# Substitutions in a nanobody directed at a bacterial ABM domain-containing protein

Target, a bacterial ABM domain-containing protein: MAVKILIKRKFKHGNIQAASRFVINNRSGAMQQPGYISSETLRSIDDKDKILVVSMWENMEAWEAWKNSEIRKANVAELNDYLIGEAEYERYSLGLPLE

Starting binder, a nanobody: QVQLQESGGGLVQAGGSLRLSCAASGSTFSDLDLGWYRQAPGKLRELVAAIDSDGSIIYADSVKGRFTISRDNAKNTVYLQMNSLKAEDTAVYYCNALEEQGWSNRRYWGQGTQVTVSS

Predicted complex (target, then binder):
């Protein structure tokens, strides 16, 4: 079942430009993975230091394989130096539960 | 919305050849990164060949020298010429397109076409 992954990041003030290459590297790496469907990188209208990435994957296994890859982990480690706190992850499936 | 339609699959003897075609619609074809993947029963889908919008090509090691990917932007079509076919090439072959629009990107798949290589 396809899943959507929301990644919420709060950057230190003014740091998005300096961190941009790592955001781009994560985007490019995800697009090469088996089971990648789509992604959007969004800047919050209400908070100039917040970025939301919404990605869609064929299943949770595809997302977990990318999330746990050494390439992604190394890039996220670099990105973390630019954040306030840690990235927040939310995971969604399509539809409503049927009773 | 990109729509992909494969054709050209079928049954062929080992050592033979097939040419797969994939017609694309619903986007500017010349901007798409295109590829062929395959999936054998009980196996994961794997990359066979890819050709990006700039014409750069990659092949899986298992098909190098035997398969050729090409694109015809005037006909909105990507091709896979498969020569020297082996039984291990038996799979469903899927056309793939990656639509990159900066901060919004999406991958599309065709329905697949069966290739069966007999001894």
């Amino acid at each position: 079942m396809a899943v959507k992954i929301l990644i919420k990041r709060k950057f230190k003030h003014g740091n998005i430009q300096a961190a941009s290459r790592f955001v781009i590297n994560n985007r490019s790496g995800a697009m090469q993975q088996p089971g990648y469907i789509s992604s959007e990188t969004l800047r919050s209208i209400d908070d100039k230091d917040k970025i939301l990435v919404v990605s869609m994957w064929e299943n949770m296994e595809a997302w977990e394989a990318w999330k746990n890859s050494e390439i992604r982990k190394a890039n996220v480690a670099e990105l973390n130096d630019y954040l306030i706190g840690e990235a927040e992850y939310e995971r969604y499936s399509l539809g409503l539960p049927l009773e | 919305q990109v729509q992909l339609q494969e054709s050209g699959g079928g049954l062929v003897q080992a050592g033979g050849s097939l040419r797969l075609s994939c017609a694309a619609s619903g986007s500017t074809f010349s901007d798409l990164d295109l590829g062929w993947y395959r999936q054998a029963p009980g196996k994961l889908r794997e990359l066979v060949a890819a050709i990006d919008s700039d014409g750069s090509i990659i092949y899986a090691d298992s098909v190098k020298g035997r398969f050729t990917i090409s694109r015809d932007n005037a006909k909105n079509t990507v091709y896979l010429q498969m020569n020297s076919l082996k039984a291990e090439d038996t799979a469903v072959y899927y056309c793939n397109a990656l639509e990159e629009q900066g901060w919004s990107n999406r991958r599309y798949w065709g329905q697949g076409t069966q290739v069966t290589v007999s001894s």

The target site joins a helical stretch, including Val23, Arg27, Ala30, Met31 and Gln32, through a loop bearing Gln33, Pro34 and Tyr36 to the strand from Ile37 to Leu42. The binder's CDR3 loop pairs with this strand through backbone hydrogen bonds. Numbering is sequential along each chain, without an antibody scheme.

All structures and binding effects described here are computed predictions, not experimental findings. Each trial alters the running best, initially the starting binder.

## Trial 1: p.Leu98Ile + p.Trp103Asn

In CDR3, Leu98 rests against target Met31, and Trp103 against target Ile24, Arg27 and Thr41. The variant shows better predicted binding and becomes the running best. Ile98 keeps the methionine contact, Asn103 retains backbone pairing and hydrogen-bonds to target Arg27, and binder Arg107 gains bonds to the target loop backbone. These polar contacts may outweigh the lost aromatic packing, although neither substitution is isolated.

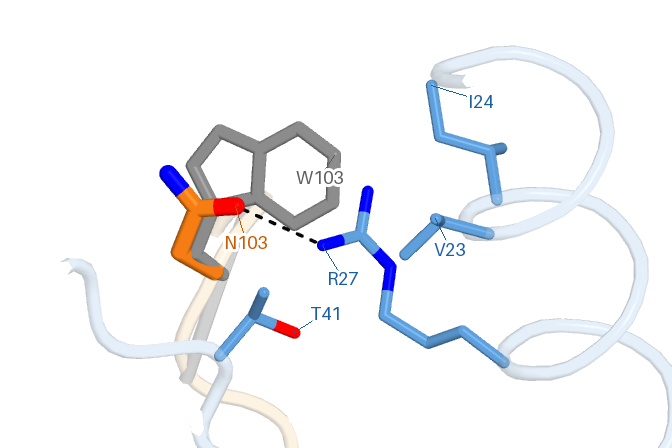
p.Trp103Asn, with the old side chain gray, the new orange, and target Ile24, Arg27 and Thr41 blue. Throughout, dashed lines are the polar contacts of just the one model drawn; the description keeps to bonds found in a majority of the models.

## Trial 2: p.Gly102Asp + p.Ser104His

The backbone of CDR3 Gly102 bonds to target Arg27, while Ser104 grazes target Ser39 and Glu40. This variant is predicted to be a far worse binder, and has no reliable placement. The loop may need glycine's flexibility, though the histidine could also be responsible.

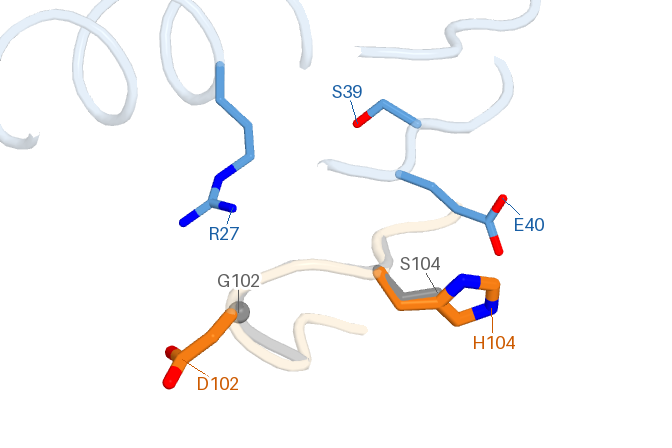
p.Gly102Asp + p.Ser104His beside target Arg27, Ser39 and Glu40.

## Trial 3: p.Ser104Met + p.Asn105Arg

Next to the lightly engaged Ser104, binder Asn105 contacts target Met31 and bonds through its backbone to target Tyr36 and Ser39. Under this variant, interaction is expected to be favoured, and both substitutions are kept. Met104 lies against target Glu40, while Arg105 lies along target Arg27 and bonds to its backbone. Binder framework residues Tyr37 and Leu47 also gain contacts. Together, these gains seemingly offset the neighbouring positive charges and some lost CDR3 contacts.

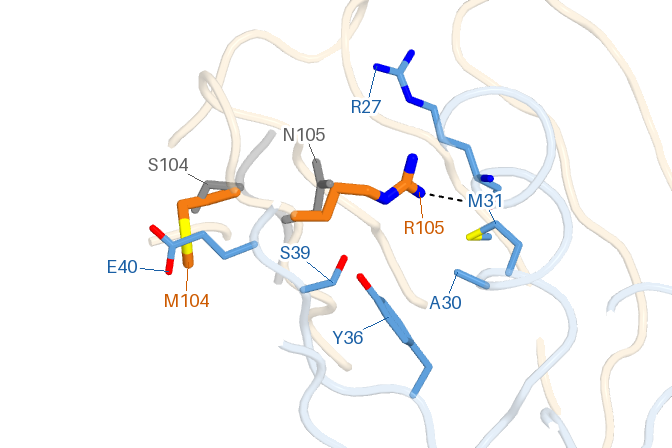
p.Ser104Met + p.Asn105Arg beside target Arg27, Met31 and Glu40.

## Trial 4: p.Asp33Pro

CDR1 Asp33 only brushes target Met31. Against the running best, the computed outcome is strongly negative for binding, with no dependable pose. Proline may distort the backbone, and it removes a negative charge that could complement target Arg27.

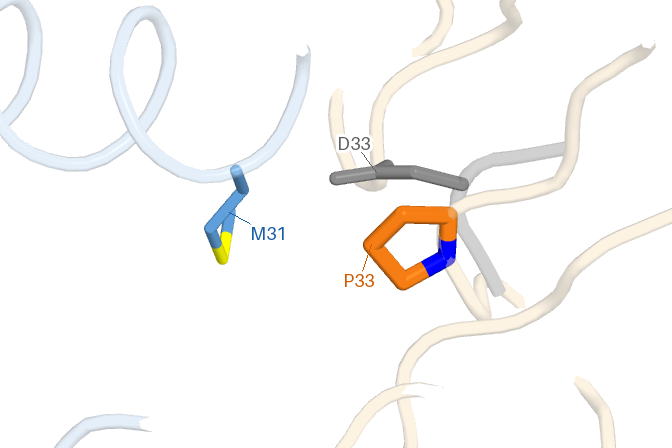
p.Asp33Pro beside target Met31.

## Trial 5: p.Asn96Thr

Asn96, at the base of CDR3, scarcely reaches target Met31. Predicted binding improves, making this the running best. Thr96 sits against the methionine, probably because its methyl group suits that nonpolar side chain. Binder Arg105 gains bonds to target Val23 and Tyr36, although binder Glu100 loses its salt bridge to target Arg27.

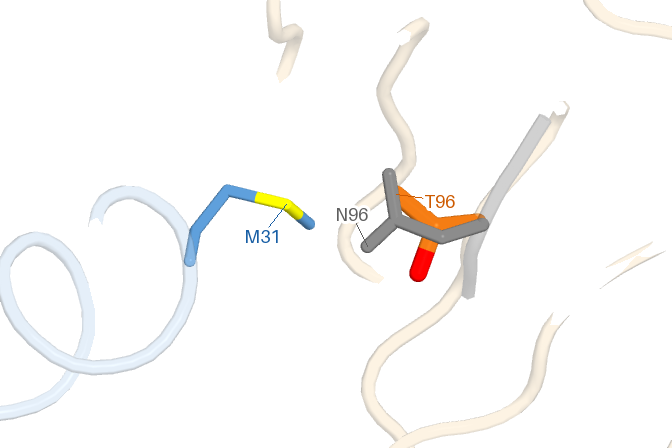
p.Asn96Thr beside target Met31.

## Trial 6: p.Met104Lys + p.Arg107Trp

Binder Met104 contacts target Glu40. Arg107, also in CDR3, bonds to the backbone of target Ala30, Met31 and Gln33 and lies against target Tyr36 and Ile37. The variant shows much poorer predicted binding and cannot be placed reliably. Tryptophan probably cannot reproduce arginine's hydrogen bonds, though the lysine's effect is not separable.

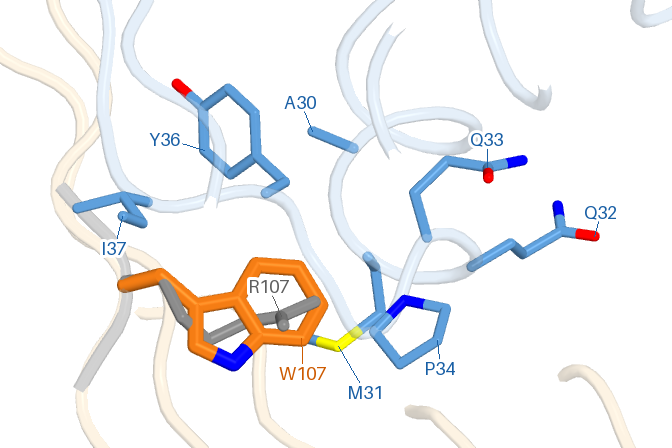
p.Arg107Trp laid onto the earlier pose, with target Ala30, Met31, Gln33 and Tyr36.

## Trial 7: p.Ile98Glu

Binder Ile98 nestles among target Ala30, Met31 and Tyr36. The model indicates a far worse binder, with an uncertain pose. Burying a carboxylate in this largely nonpolar patch is probably costly.

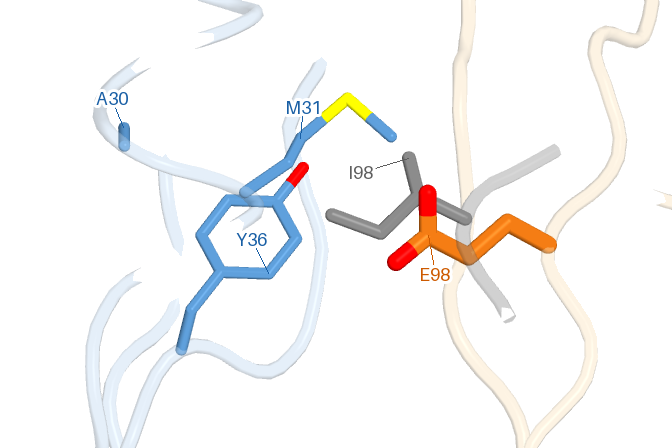
p.Ile98Glu beside target Ala30, Met31 and Tyr36.

## Trial 8: p.Asn103Tyr + p.Arg105Asn

Binder Asn103 bonds to target Glu40 and Thr41, while Arg105 bonds to the target Val23 backbone and rests on target Arg27 and Tyr36. Interaction is expected to be strongly disfavoured. Both new residues preserve strand pairing, with Tyr103 against target Thr41 and Asn105 against target Met31, but binder Asp33 loses its salt bridge to target Arg27. Backbone pairing apparently cannot compensate for the lost side-chain contacts.

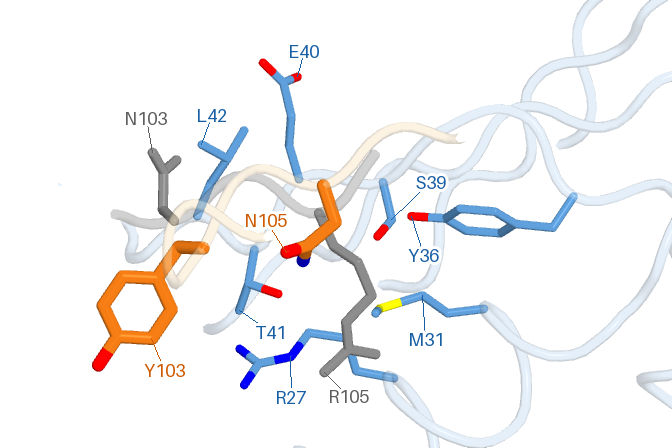
p.Asn103Tyr + p.Arg105Asn beside target Arg27, Met31, Glu40 and Thr41.

## Trial 9: p.Arg105Ile + p.Arg107Lys

Both binder arginines hydrogen-bond to the backbone of the target helix. The computed outcome is sharply negative for binding, and no trustworthy complex emerges. Isoleucine has no side-chain donor and lysine a less extensive donor group, so either may contribute.

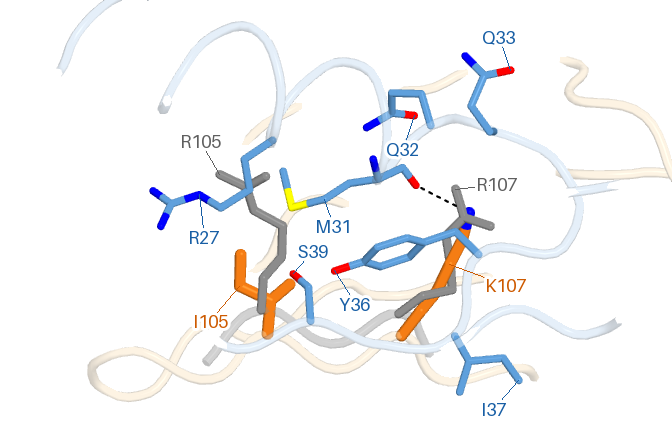
p.Arg105Ile + p.Arg107Lys beside target Arg27, Met31 and Tyr36.

## Trial 10: p.Glu100Asp + p.Arg105Ile

CDR3 Glu100 skims target Arg27, against which binder Arg105 lies. Modelled binding deteriorates greatly, leaving the pose unresolved. Since binder Arg107 is retained, losing Arg105 is a plausible cause, but the shortened acid is not excluded.

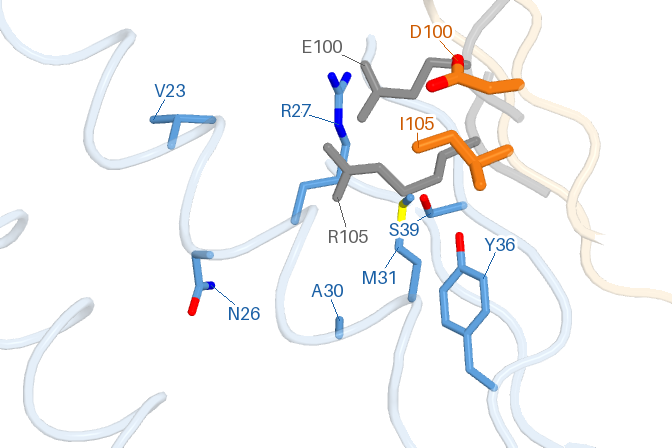
p.Glu100Asp + p.Arg105Ile beside target Val23, Arg27 and Tyr36.

## Trial 11: p.Ile98Trp

Tryptophan replaces the binder isoleucine that meets target Ala30, Met31 and Tyr36. The variant shows far poorer predicted binding, without a credible placement. The indole is probably too large, suggesting that size matters here alongside hydrophobicity.

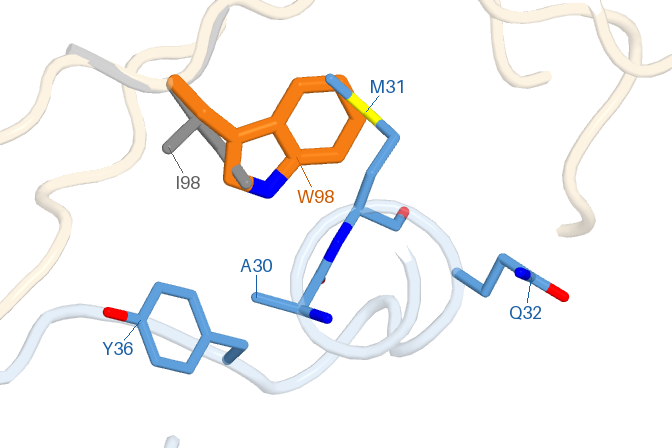
p.Ile98Trp laid onto the earlier pose, with target Ala30, Met31 and Tyr36.

## Trial 12: p.Asp52Ser

CDR2 Asp52 makes marginal contact with target Arg27. The substitution is predicted to be roughly neutral and is not retained. Ser52 has no persistent target contact, while the backbone of binder Asp31 gains a bond to target Arg27. The original carboxylate appears dispensable.

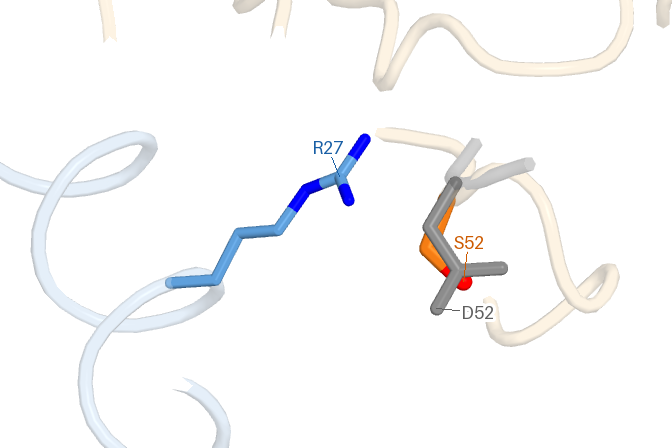
p.Asp52Ser beside target Arg27.

## Trial 13: p.Arg105Tyr + p.Arg107Tyr

Both binder arginines touch target Tyr36 as well as bonding to the helix. Interaction is expected to be heavily disfavoured, and the bound arrangement is uncertain. Rigid aromatic rings probably cannot reach the same backbone carbonyls.

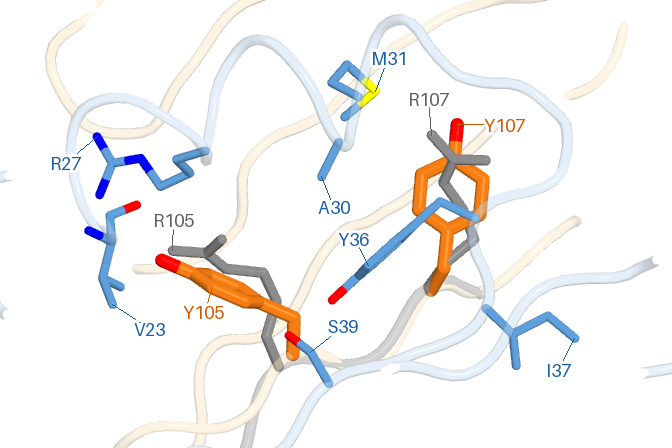
p.Arg105Tyr + p.Arg107Tyr laid onto the earlier pose, with target Val23, Arg27 and Tyr36.

## Trial 14: p.Asn103His + p.Arg107Tyr

Binder Asn103 and Arg107 hold opposite ends of the target strand, at Thr41 and Ile37. The computed outcome is strongly negative for binding, and new contacts cannot be assigned. The rings may disrupt hydrogen bonding at either end.

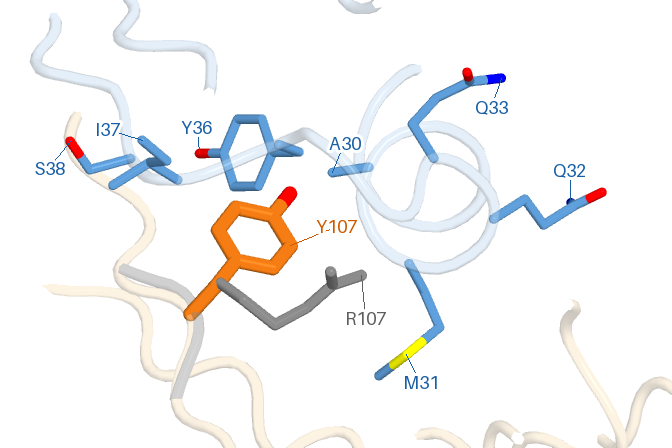
p.Arg107Tyr laid onto the earlier pose, with target Met31, Tyr36 and Ile37.

## Trial 15: p.Glu100Gln + p.Arg107Ser

Binder Glu100 lightly touches target Arg27, while Arg107 engages the end of the target helix. Predicted binding deteriorates severely, with no reliable pose. Serine is probably too short to replace arginine, and neutralising the glutamate may add to the loss.

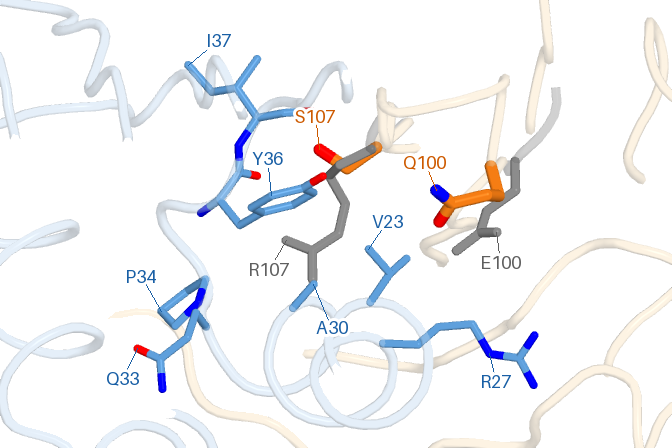
p.Glu100Gln + p.Arg107Ser beside target Arg27, Ala30 and Gln33.

## Trial 16: p.Asn103Trp + p.Arg107Lys

Binder Asn103 bonds to target Glu40, and Arg107 to the backbone of target Ala30, Met31 and Gln33. The variant shows much poorer modelled binding. Lys107 keeps those backbone bonds, whereas Trp103 loses the glutamate bond and rests on target Val23 and Thr41. Binder Ile98 and Arg105 each lose an interaction with target Tyr36. A looser fit is plausible, but the contacts do not fully explain so large a decline.

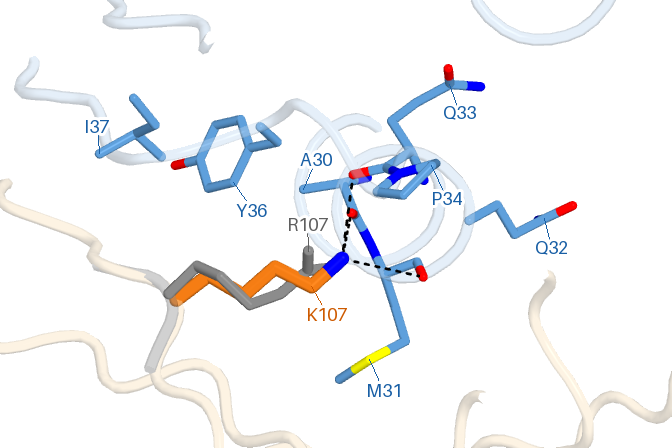
p.Arg107Lys beside target Ala30, Met31, Gln33 and Tyr36.

## Trial 17: p.Leu34Glu + p.Asp52Glu

CDR1 Leu34 grazes target Met31, and CDR2 Asp52 grazes target Arg27. The prediction is a far worse binder. Glu34 makes no lasting contact, Glu52 only brushes target Gln32, and binder Asp33, Ala50 and Asn103 lose interactions. Position 34 usually faces the nanobody core, so a charge there may disturb the fold, though it is not tested alone.

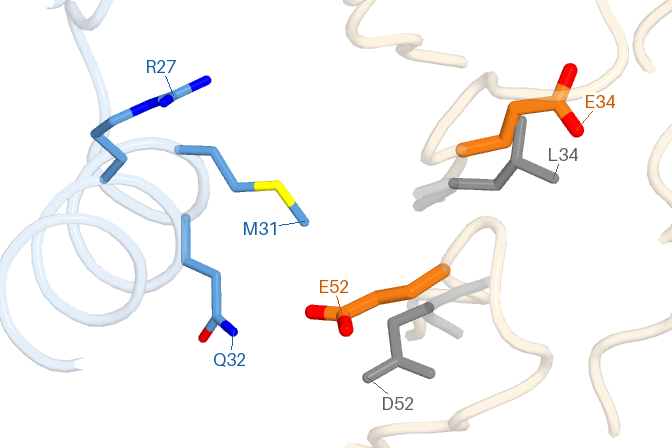
p.Leu34Glu + p.Asp52Glu beside target Arg27, Met31 and Gln32.

## Trial 18: p.Thr96Ser

Binder Thr96 sits against target Met31, and serine lacks only its methyl group. Interaction is expected to be strongly disfavoured. Ser96 hardly reaches the methionine, and binder Tyr37, Arg105 and Arg107 lose bonds to the target backbone, despite some new contacts. The methyl probably helps seat the surrounding interface.

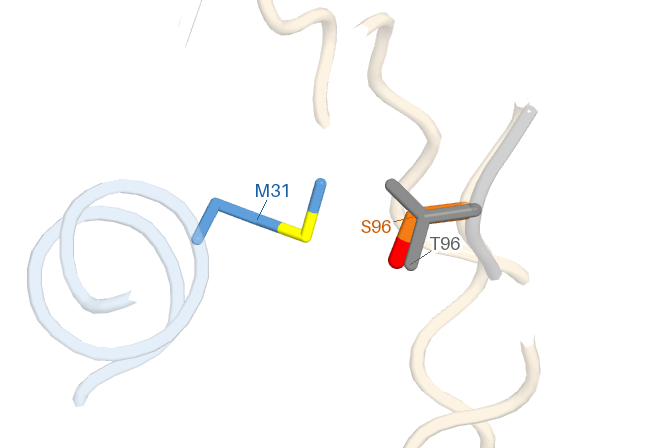
p.Thr96Ser beside target Met31.

## Trial 19: p.Gly35His

CDR1 Gly35 lies just within reach of target Met31. The computed outcome is sharply negative for binding, with no dependable complex. Histidine probably crowds the space the methionine occupies.

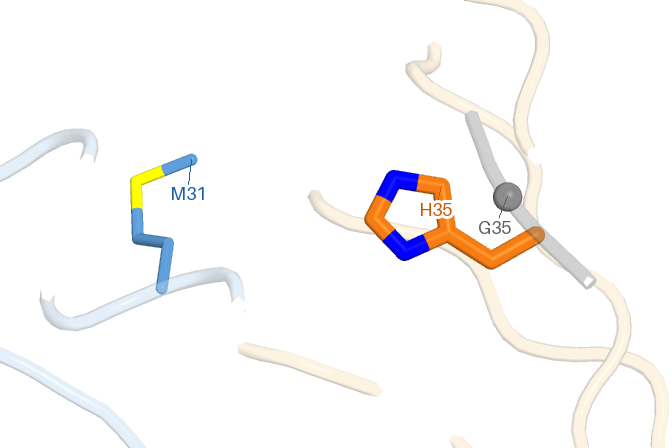
p.Gly35His beside target Met31.

## The resulting design

The best design carries p.Asn96Thr + p.Leu98Ile + p.Trp103Asn + p.Ser104Met + p.Asn105Arg and is predicted to bind far better than the starting nanobody, with a confidently modelled interface.

Final sequence: QVQLQESGGGLVQAGGSLRLSCAASGSTFSDLDLGWYRQAPGKLRELVAAIDSDGSIIYADSVKGRFTISRDNAKNTVYLQMNSLKAEDTAVYYCTAIEEQGNMRRRYWGQGTQVTVSS

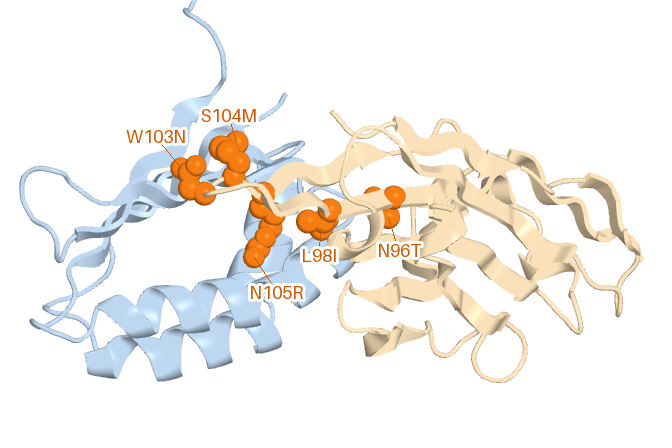
The final complex, with the target pale blue, the binder pale orange and the substituted side chains as orange spheres.

## What this target wants from a binder

The predictions favour a close fit around target Met31, supplied by binder Thr96, Ile98 and Ala50, with glycine at position 35. Position 96 appears to need its methyl group, and position 98 a medium-sized aliphatic side chain. Binder Asp33 and Asp54 complement target Arg27 with salt bridges, whereas binder Asp52 tolerates serine.

They also favour a CDR3 that pairs with the target strand, presents polar Asn103 and flexible Met104 to target Glu40, and reaches the helix backbone with the long hydrogen-bond donors Arg105 and Arg107. Support for these four residues comes only from paired substitutions.

The predictions argue against a negative charge or a bulky ring at binder position 98, serine at 96, proline at 33 and histidine at 35. With less certain attribution, they also disfavour replacing either arginine, placing a ring at 103, or introducing an acid at 34 or 102.